# Designing a minibinder against a Streptomyces NIPSNAP protein

The target is a NIPSNAP domain-containing protein from Streptomyces, possibly shown here as just one domain.

Target sequence: MTAVQILDTVVLTGDQVEGWLRRWRTEYLPGARERGMVAERVWRTWTGPDTAAVRILWSLPDSGAFFAARSAAKRDPRVTAFWAATDEIARGRKRQVLEPVDPDEDGEGGAA

Starting design, an 85-residue helical minibinder: MTPLAREVRRILDRVTAQLYRLAELSPDARETSYTMIGLFERRFRSYVAGRDRRGLLEFRDELRRVLGYVAAEVAELEPEAARAA

Predicted starting complex, target first:
């Protein structure tokens, strides 16, 4: 089995970050957990003088779990509503599916 | 290749075809589809190179589940005429 990770990035004006995180915790996170997603980390970073990015790293145990969660999310109007509300205030957002890579990998070639 | 590896390759080819179709039908799914295709190809290669029979068996079962979900998503997006044919 191979874990799958997801990185969400939501770009907001800096004064909207706290309110957005409250809505995310209340309206999105419980459903995501029910779908099998684990919130590993949540970060905030500055991308400009009044612009911030919230980044959320999720894990799922394998690609079957990932596609099951994806299917369930697409059918859930609460998920659609949450992201629609986010798009009303965000300057942009992106979801990236990520393959974990072992930083200590000694695979082919044994590169130094 | 072993008979098991050939079976897994066949299922992976079906998953890959569905993911390419999904990327074609849904711009929002394009990056996800290409990432998963690459992930699956690297895993297949690793299991074959390592002669990892248990890994191939588990991967086969995983791919069968994935195929079900991706095919259903593709079916929902297909044009009516193409789907009816």
């Amino acid at each position: 089995m191979t874990a799958v990770q997801i990185l969400d990035t939501v770009v907001l004006t800096g004064d909207q970050v706290e309110g957005w995180l409250r809505r995310w915790r209340t309206e999105y996170l419980p459903g995501a957990r029910e779908r099998g997603m684990v919130a590993e980390r949540v970060w905030r970073t500055w991308t400009g003088p009044d612009t911030a990015a919230v980044r959320i790293l999720w894990s799922l145990p394998d690609s079957g779990a990932f596609f099951a969660a994806r299917s369930a999310a697409k059918r859930d109007p609460r998920v659609t509503a949450f992201w629609a509300a986010t798009d009303e205030i965000a300057r942009g957002r992106k979801r990236q599916v990520l393959e974990p890579v072992d930083p200590d990998e000694d695979g082919e070639g044994g590169a130094a | 290749m072993t008979p098991l590896a050939r079976e897994v390759r066949r299922i992976l080819d079906r998953v890959t075809a569905q993911l390419y179709r999904l990327a074609e039908l849904s711009p929002d799914a394009r990056e996800t589809s290409y990432t998963m295709i690459g992930l699956f190809e690297r895993r297949f290669r690793s299991y074959v190179a390592g002669r990892d029979r248990r890994g191939l068996l588990e991967f086969r079962d995983e791919l069968r589940r994935v195929l079900g979900y991706v095919a259903a998503e593709v079916a929902e997006l297909e044009p009516e005429a193409a789907r009816a044919a």

The site on the target combines a helical stretch from Ser63 to Lys74, strand residues Val4, Ile6 and Lys94 to Leu98, and loop residues Thr2, Ala3, Asp62 and Glu99. Nothing here is measured: every structure and effect is a computed prediction. Each mutant is made from, and compared with, the baseline, meaning the best design so far. Substitutions are always in the binder.

## 1. Positions 19 and 69

Does predicted binding get worse or better with phenylalanine in place of both Leu19 and Tyr69? Worse, most likely.

Position 19, in the binder's first helix, still rests on target Phe67. Position 69, in the third, still lies against target Phe67, Ala68 and Ser71. These unchanged contacts do not explain the drop, and neither substitution can be blamed individually. The starting design remains the baseline.

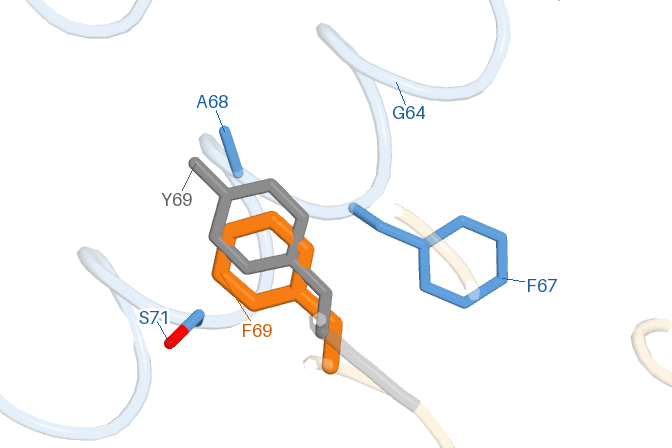
Phenylalanine in place of Tyr69 beside target Phe67, Ala68 and Ser71, with the old side chain gray, the new one orange and target residues blue. Dashes in these pictures mark polar contacts in a single prediction; only those that persist from model to model count as bonds in the text.

## 2. Positions 62 and 65

With tyrosine in place of Glu62 and leucine in place of Arg65, is predicted binding increased, decreased or unchanged? Greatly decreased.

In the third helix, Glu62 hydrogen-bonds to target Ser63 but sits near the like charge of target Asp62, with which binder Arg65 forms a salt bridge. Tyrosine preserves the hydrogen bonding and reaches target Gly64, while leucine makes no lasting contact. The lost salt bridge, the bulky ring or both may be responsible. Neither is kept.

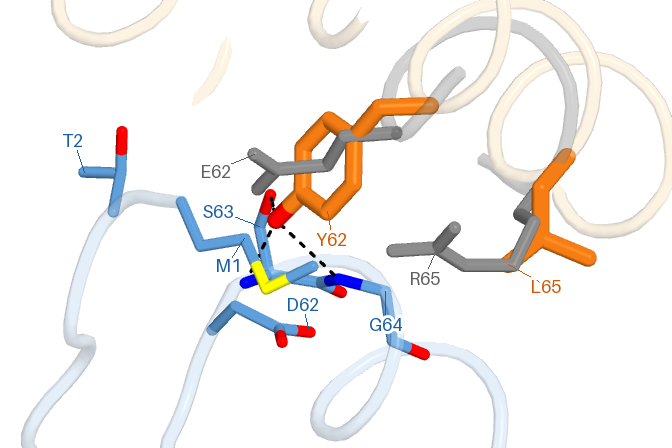
Tyrosine in place of Glu62 and leucine in place of Arg65, near target Asp62, Ser63 and Gly64.

## 3. Position 66

What happens to binding with tryptophan in place of Val66? It is predicted to fall sharply.

The small valine in the third helix nestles against target Ser63 and Phe67. The mutant cannot be placed reliably on the target, so its contacts are unknown. Tryptophan plausibly needs more room than this spot offers, and valine stays.

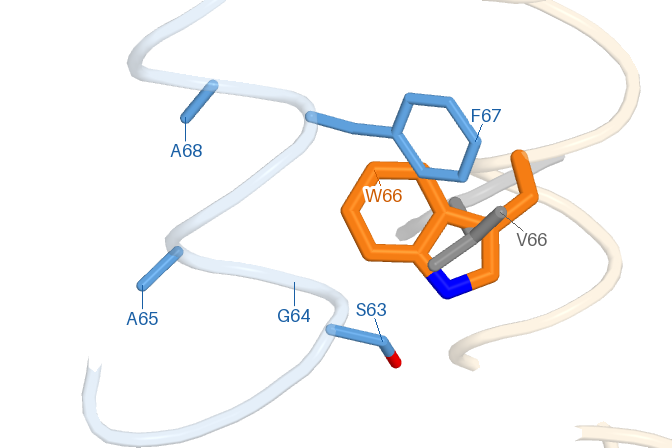
Tryptophan in place of Val66, shown with target Ser63, Gly64 and Phe67.

## 4. Position 62

Does methionine in place of Glu62 make predicted binding worse or better? Most likely neither.

Methionine lies against target Ser63 and Gly64. It gives up glutamate's hydrogen bonds to Ser63 but also removes the like charge beside target Asp62, and these effects may roughly cancel. The baseline keeps glutamate.

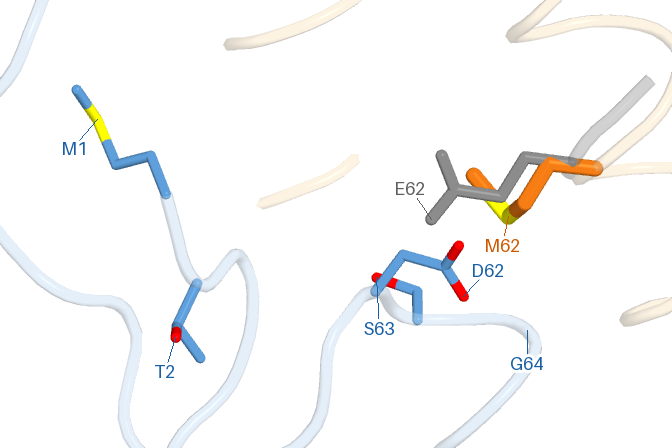
Methionine in place of Glu62, near target Asp62, Ser63 and Gly64.

## 5. Position 29

How would you classify the effect of glycine in place of Ala29 on binding? Essentially unchanged, by prediction.

This alanine in the second helix only grazes target Arg70, and glycine has no consistent contact. There seems to be little interface to lose here. Alanine is retained.

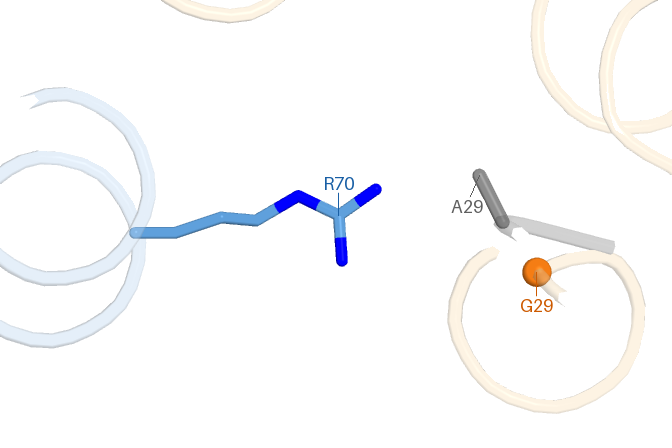
Glycine in place of Ala29, with target Arg70.

## 6. Position 19

What happens to binding in the mutant with lysine in place of Leu19? It is expected to drop steeply.

Leucine offers a nonpolar surface to target Phe67. With lysine, no trustworthy arrangement of the complex emerges. A charge may be costly where the binder's helices meet that aromatic ring, so leucine stays.

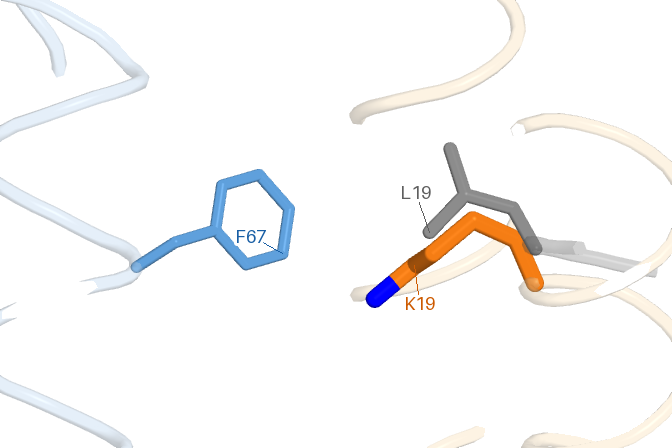
Lysine in place of Leu19, with target Phe67.

## 7. Position 22

Is binding expected to get worse or better with phenylalanine in place of Leu22? Probably neither.

Leucine, in the first helix, just brushes target Arg70, whereas the ring settles against it. Binder Met36 also gains contact with target Val4. However, binder Leu19 leaves target Phe67, and binder Glu31 loses its salt bridge to target Lys94. Gains and losses appear to balance, and the baseline stands.

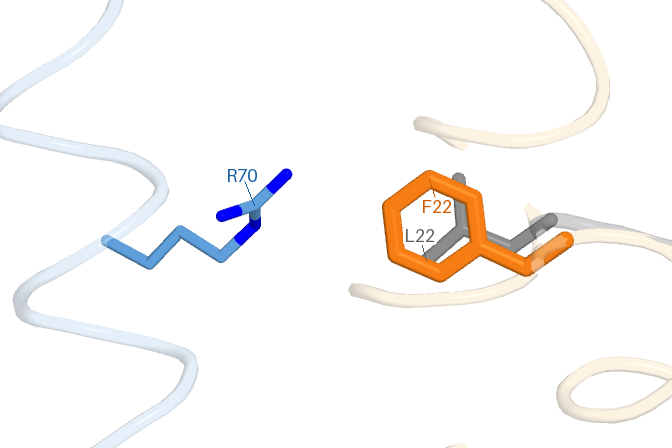
Phenylalanine in place of Leu22, with target Arg70.

## 8. Positions 45 and 69

Is predicted binding increased, decreased or unchanged by tyrosine in place of Arg45 together with alanine in place of Tyr69? Decreased.

Arg45, in the second helix, has no regular partner, and tyrosine there only skims target Gly109. Tyr69 covers target Phe67, Ala68 and Ser71, while alanine scarcely reaches Phe67 and Ser71. That lost packing is a plausible cause, though the pairing leaves it unproven. Both substitutions are dropped.

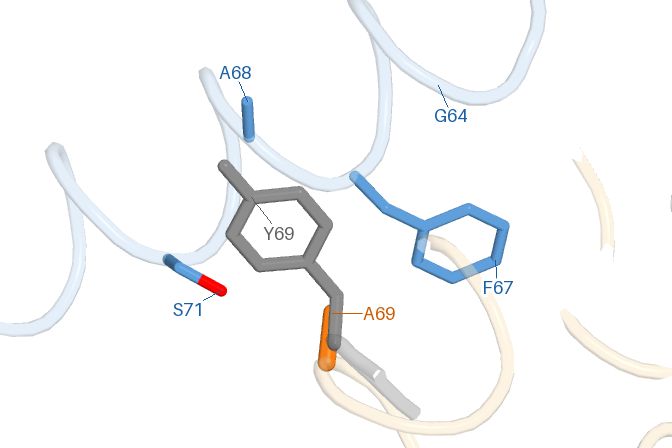
Alanine in place of Tyr69, beside target Phe67, Ala68 and Ser71.

## 9. Positions 42 and 62

What happens to binding with tyrosine in place of both Arg42 and Glu62? It likely goes far down in the prediction.

The mutant removes the salt bridge from Arg42, in the second helix, to target Glu99, and again puts a ring beside target Asp62 and Ser63. Its placement is too uncertain to read contacts from. Tyr62 has now appeared in two poor mutants, which makes it suspect without isolating it. The baseline is unchanged.

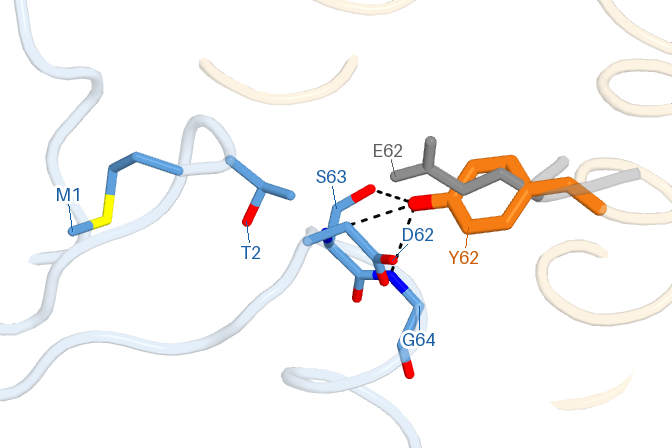
Tyrosine in place of Glu62, shown with target Asp62, Ser63 and Gly64.

## 10. Positions 36 and 58

Does predicted binding get worse or better with phenylalanine in place of Met36 and lysine in place of Glu58? Better, most likely.

Methionine, in the second helix, contacts target Phe67. Phenylalanine extends this to target Val4, Ser63, Phe66 and Val97, spanning a largely nonpolar patch between helix and strands. In the third helix, Lys58 loses glutamate's hydrogen bond to the backbone of target Met1, while binder Arg65 gains contact with target Gly64. Fuller packing is an attractive explanation, but the credit belongs to the pair. Both enter the baseline.

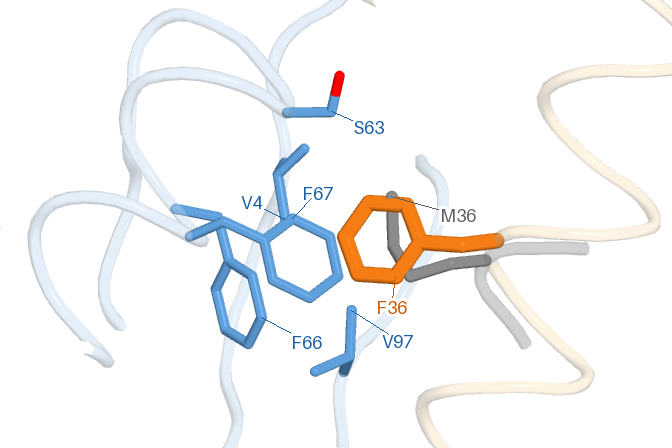
Phenylalanine in place of Met36, among target Val4, Ser63, Phe66, Phe67 and Val97.

## 11. Position 40

Would you classify predicted binding with histidine in place of Phe40 as increased, decreased or unchanged? Increased.

Phenylalanine in the second helix leans on target Ser63 but cannot hydrogen-bond to it. Histidine maintains the packing and adds that bond. A polar ring appears to suit the serine better, and His40 is carried forward.

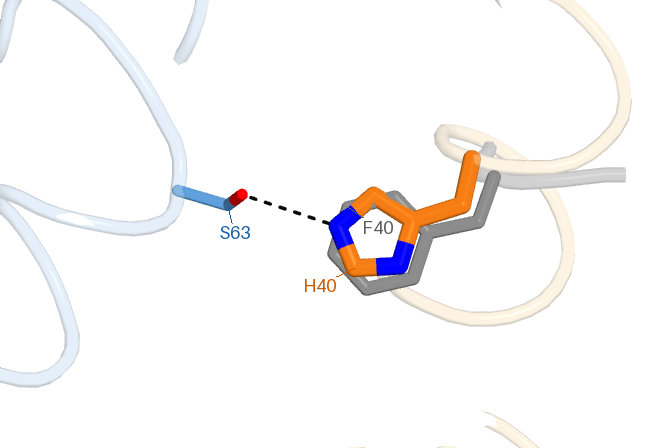
Histidine in place of Phe40, next to target Ser63.

## 12. Position 66

What happens to binding with tyrosine in place of Val66? It is predicted to go down a great deal.

Tyrosine touches target Ser63 and Phe67, as valine does, but other packing is lost: binder Leu19 against target Phe67, binder His40 against target Ser63, and binder Glu62 against target Asp62. Together with the tryptophan result, this suggests that a large ring here pushes its neighbors off the target. Valine remains.

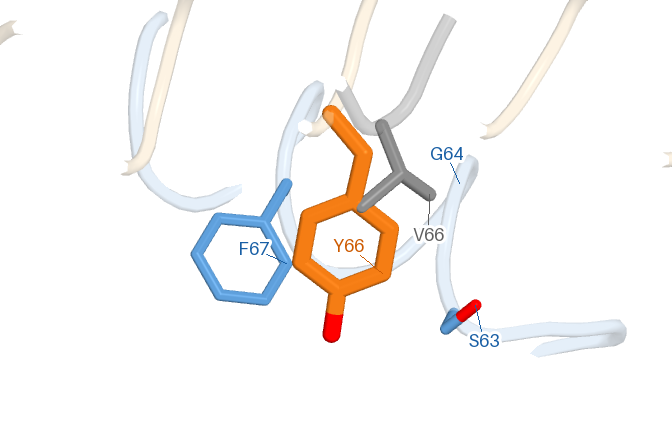
Tyrosine in place of Val66, near target Ser63, Gly64 and Phe67.

## 13. Position 73

Does leucine in place of Glu73 make predicted binding worse or better? Much worse, most likely.

From the third helix, glutamate forms salt bridges with target Arg70 and Lys74. Leucine instead lies against target Phe67 and Arg70, and binder Leu19 loses its contact with Phe67. Binder Glu76 picks up a salt bridge to Lys74, apparently without making up the difference. This positively charged patch seems to favor an acid, and Glu73 stays.

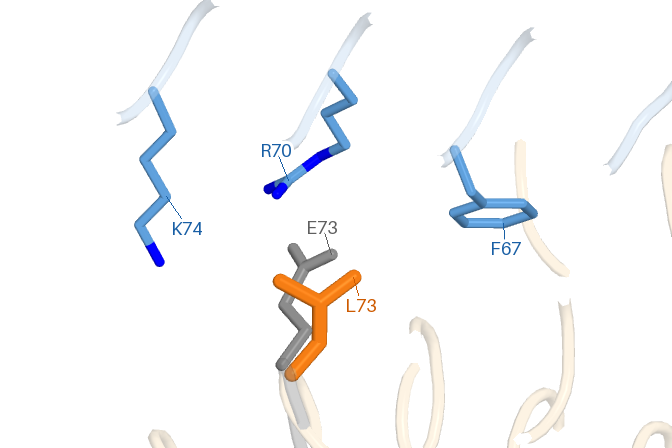
Leucine in place of Glu73, with target Phe67, Arg70 and Lys74.

## 14. Position 36

With isoleucine in place of Phe36, is predicted binding increased, decreased or unchanged? About unchanged.

Isoleucine holds on to target Val4, Ser63 and Phe67 but no longer reaches Phe66 or Val97, while binder Thr35 gains contact with target Leu98. A branched nonpolar side chain seems able to serve here, so aromaticity may not be essential. The baseline retains phenylalanine.

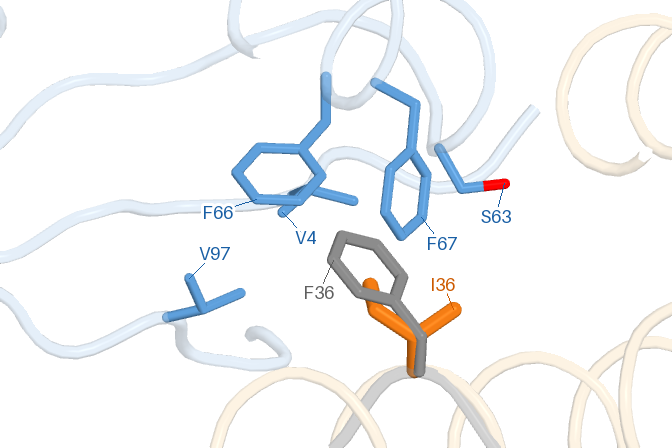
Isoleucine in place of Phe36, among target Val4, Ser63, Phe66, Phe67 and Val97.

## 15. Position 35

What happens to predicted binding with glutamate in place of Thr35? It likely goes up.

Threonine, in the second helix, rests on target Val97. Glutamate does too, and also hydrogen-bonds to that residue's backbone, its length plausibly bringing an acceptor within reach of the strand. Binder Asp28 gains a salt bridge to target Arg70, and binder Thr32 shifts from target Phe66 to Arg95, so the benefit may be shared across the helix. Glu35 joins the baseline.

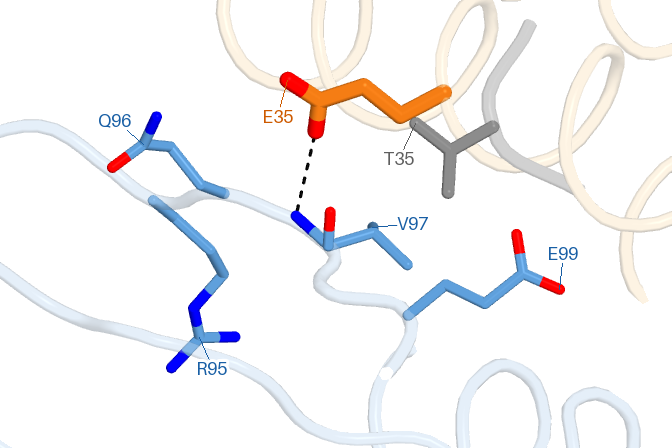
Glutamate in place of Thr35, beside target Arg95, Gln96, Val97 and Glu99.

## 16. Position 36

Is binding expected to get worse or better with glutamine in place of Phe36? Worse, most likely.

Glutamine still meets target Phe66, Phe67 and Val97 but loses Val4. It hydrogen-bonds to target Ser63, while binder Glu62 loses its bond to that serine's side chain. Since isoleucine is tolerated, the likely trouble is a polar amide in mostly nonpolar surroundings. Phenylalanine stays.

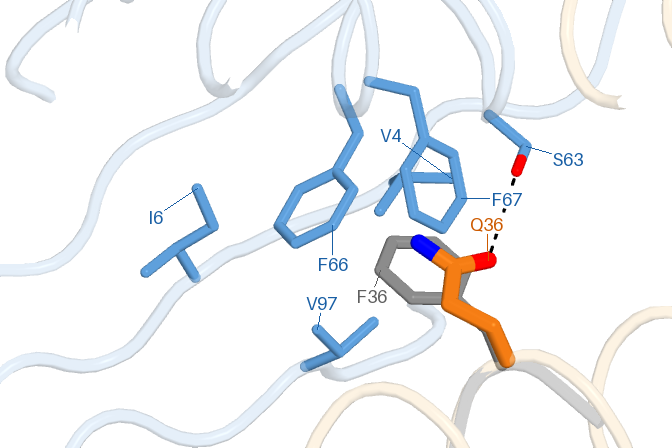
Glutamine in place of Phe36, among target Val4, Ser63, Phe66, Phe67 and Val97.

## 17. Position 62

How would you classify predicted binding with phenylalanine in place of Glu62? Strongly decreased.

The ring sits against target Asp62 and Ser63 without glutamate's hydrogen bonds. Binder Arg65 also loses contact with target Gly64, and binder Val66 with target Ser63. Methionine lacks those hydrogen bonds at little predicted cost, so rigid bulk is the likelier problem, which also fits both mutants carrying Tyr62. Glutamate is kept.

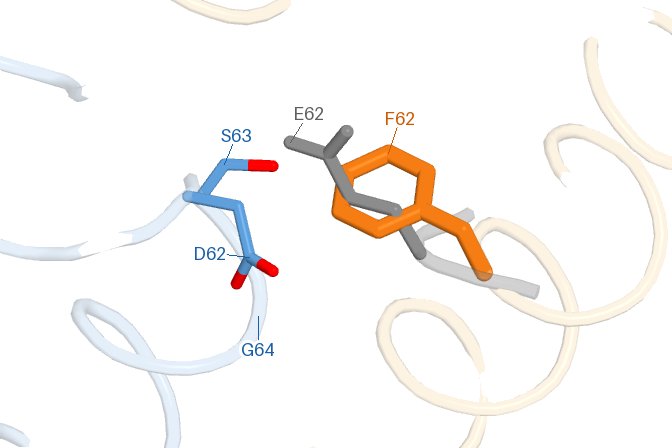
Phenylalanine in place of Glu62, near target Asp62, Ser63 and Gly64.

## 18. Positions 35 and 36

What happens to binding with tryptophan in place of Glu35 and leucine in place of Phe36? It is predicted to fall a long way.

Tryptophan loses the backbone hydrogen bond and only grazes target Val97 and Glu99. Leucine retains target Phe66 and Phe67 but gives up Val4, Ser63 and Val97. Binder Asp28 loses its salt bridge to target Arg70, and binder Thr32 moves back from target Arg95 to Phe66. The hold on the strands appears to loosen, though the blame cannot be divided. Neither substitution is adopted.

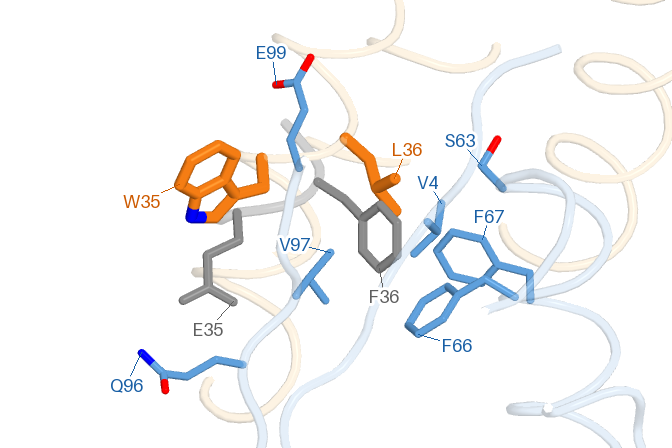
Tryptophan in place of Glu35 and leucine in place of Phe36, with target Val4, Phe66, Phe67, Val97 and Glu99.

## What this target wants from a binder

The best design is mutant 15, which differs from the start by Glu35, Phe36, His40 and Lys58. Its predicted binding is far better, and its interface is modelled with confidence.

Final sequence: MTPLAREVRRILDRVTAQLYRLAELSPDARETSYEFIGLHERRFRSYVAGRDRRGLLKFRDELRRVLGYVAAEVAELEPEAARAA

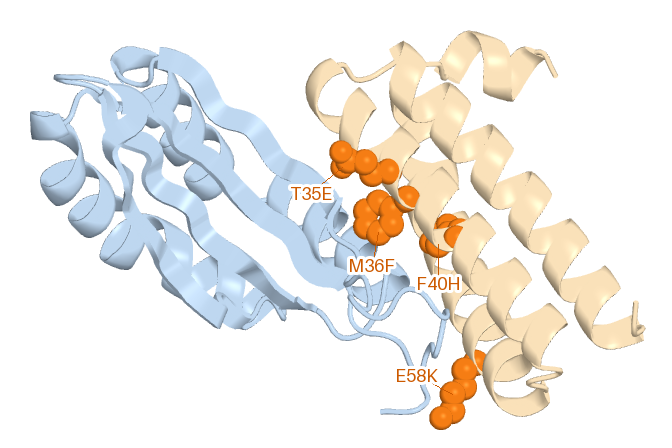
The final complex, with the target pale blue, the binder pale orange and side chains that differ from the start as orange spheres.

The predictions favor a nonpolar center around target Phe67, formed by binder Leu19, Phe36, Val66, Tyr69 and Val70. Position 36 suits phenylalanine or isoleucine, position 66 suits the compact valine, and Leu19 and Tyr69 are best retained, although position 69 is only tested in paired substitutions.

Around that center, they favor matched polar partners: histidine at binder position 40 for target Ser63, glutamate at 35 for the backbone of target Val97, and glutamate at 73 for target Arg70 and Lys74. Position 62 accepts a flexible glutamate or methionine. Binder Asp28, Arg42 and Arg65 form salt bridges to target Arg70, Glu99 and Asp62, respectively, though none is tested alone.

The predictions disfavor aromatic rings at binder positions 62 and 66, lysine at 19, glutamine at 36 and leucine at 73. A new contact is worth weighing against what it displaces, since several mutants here touch the target in new places and still fare no better.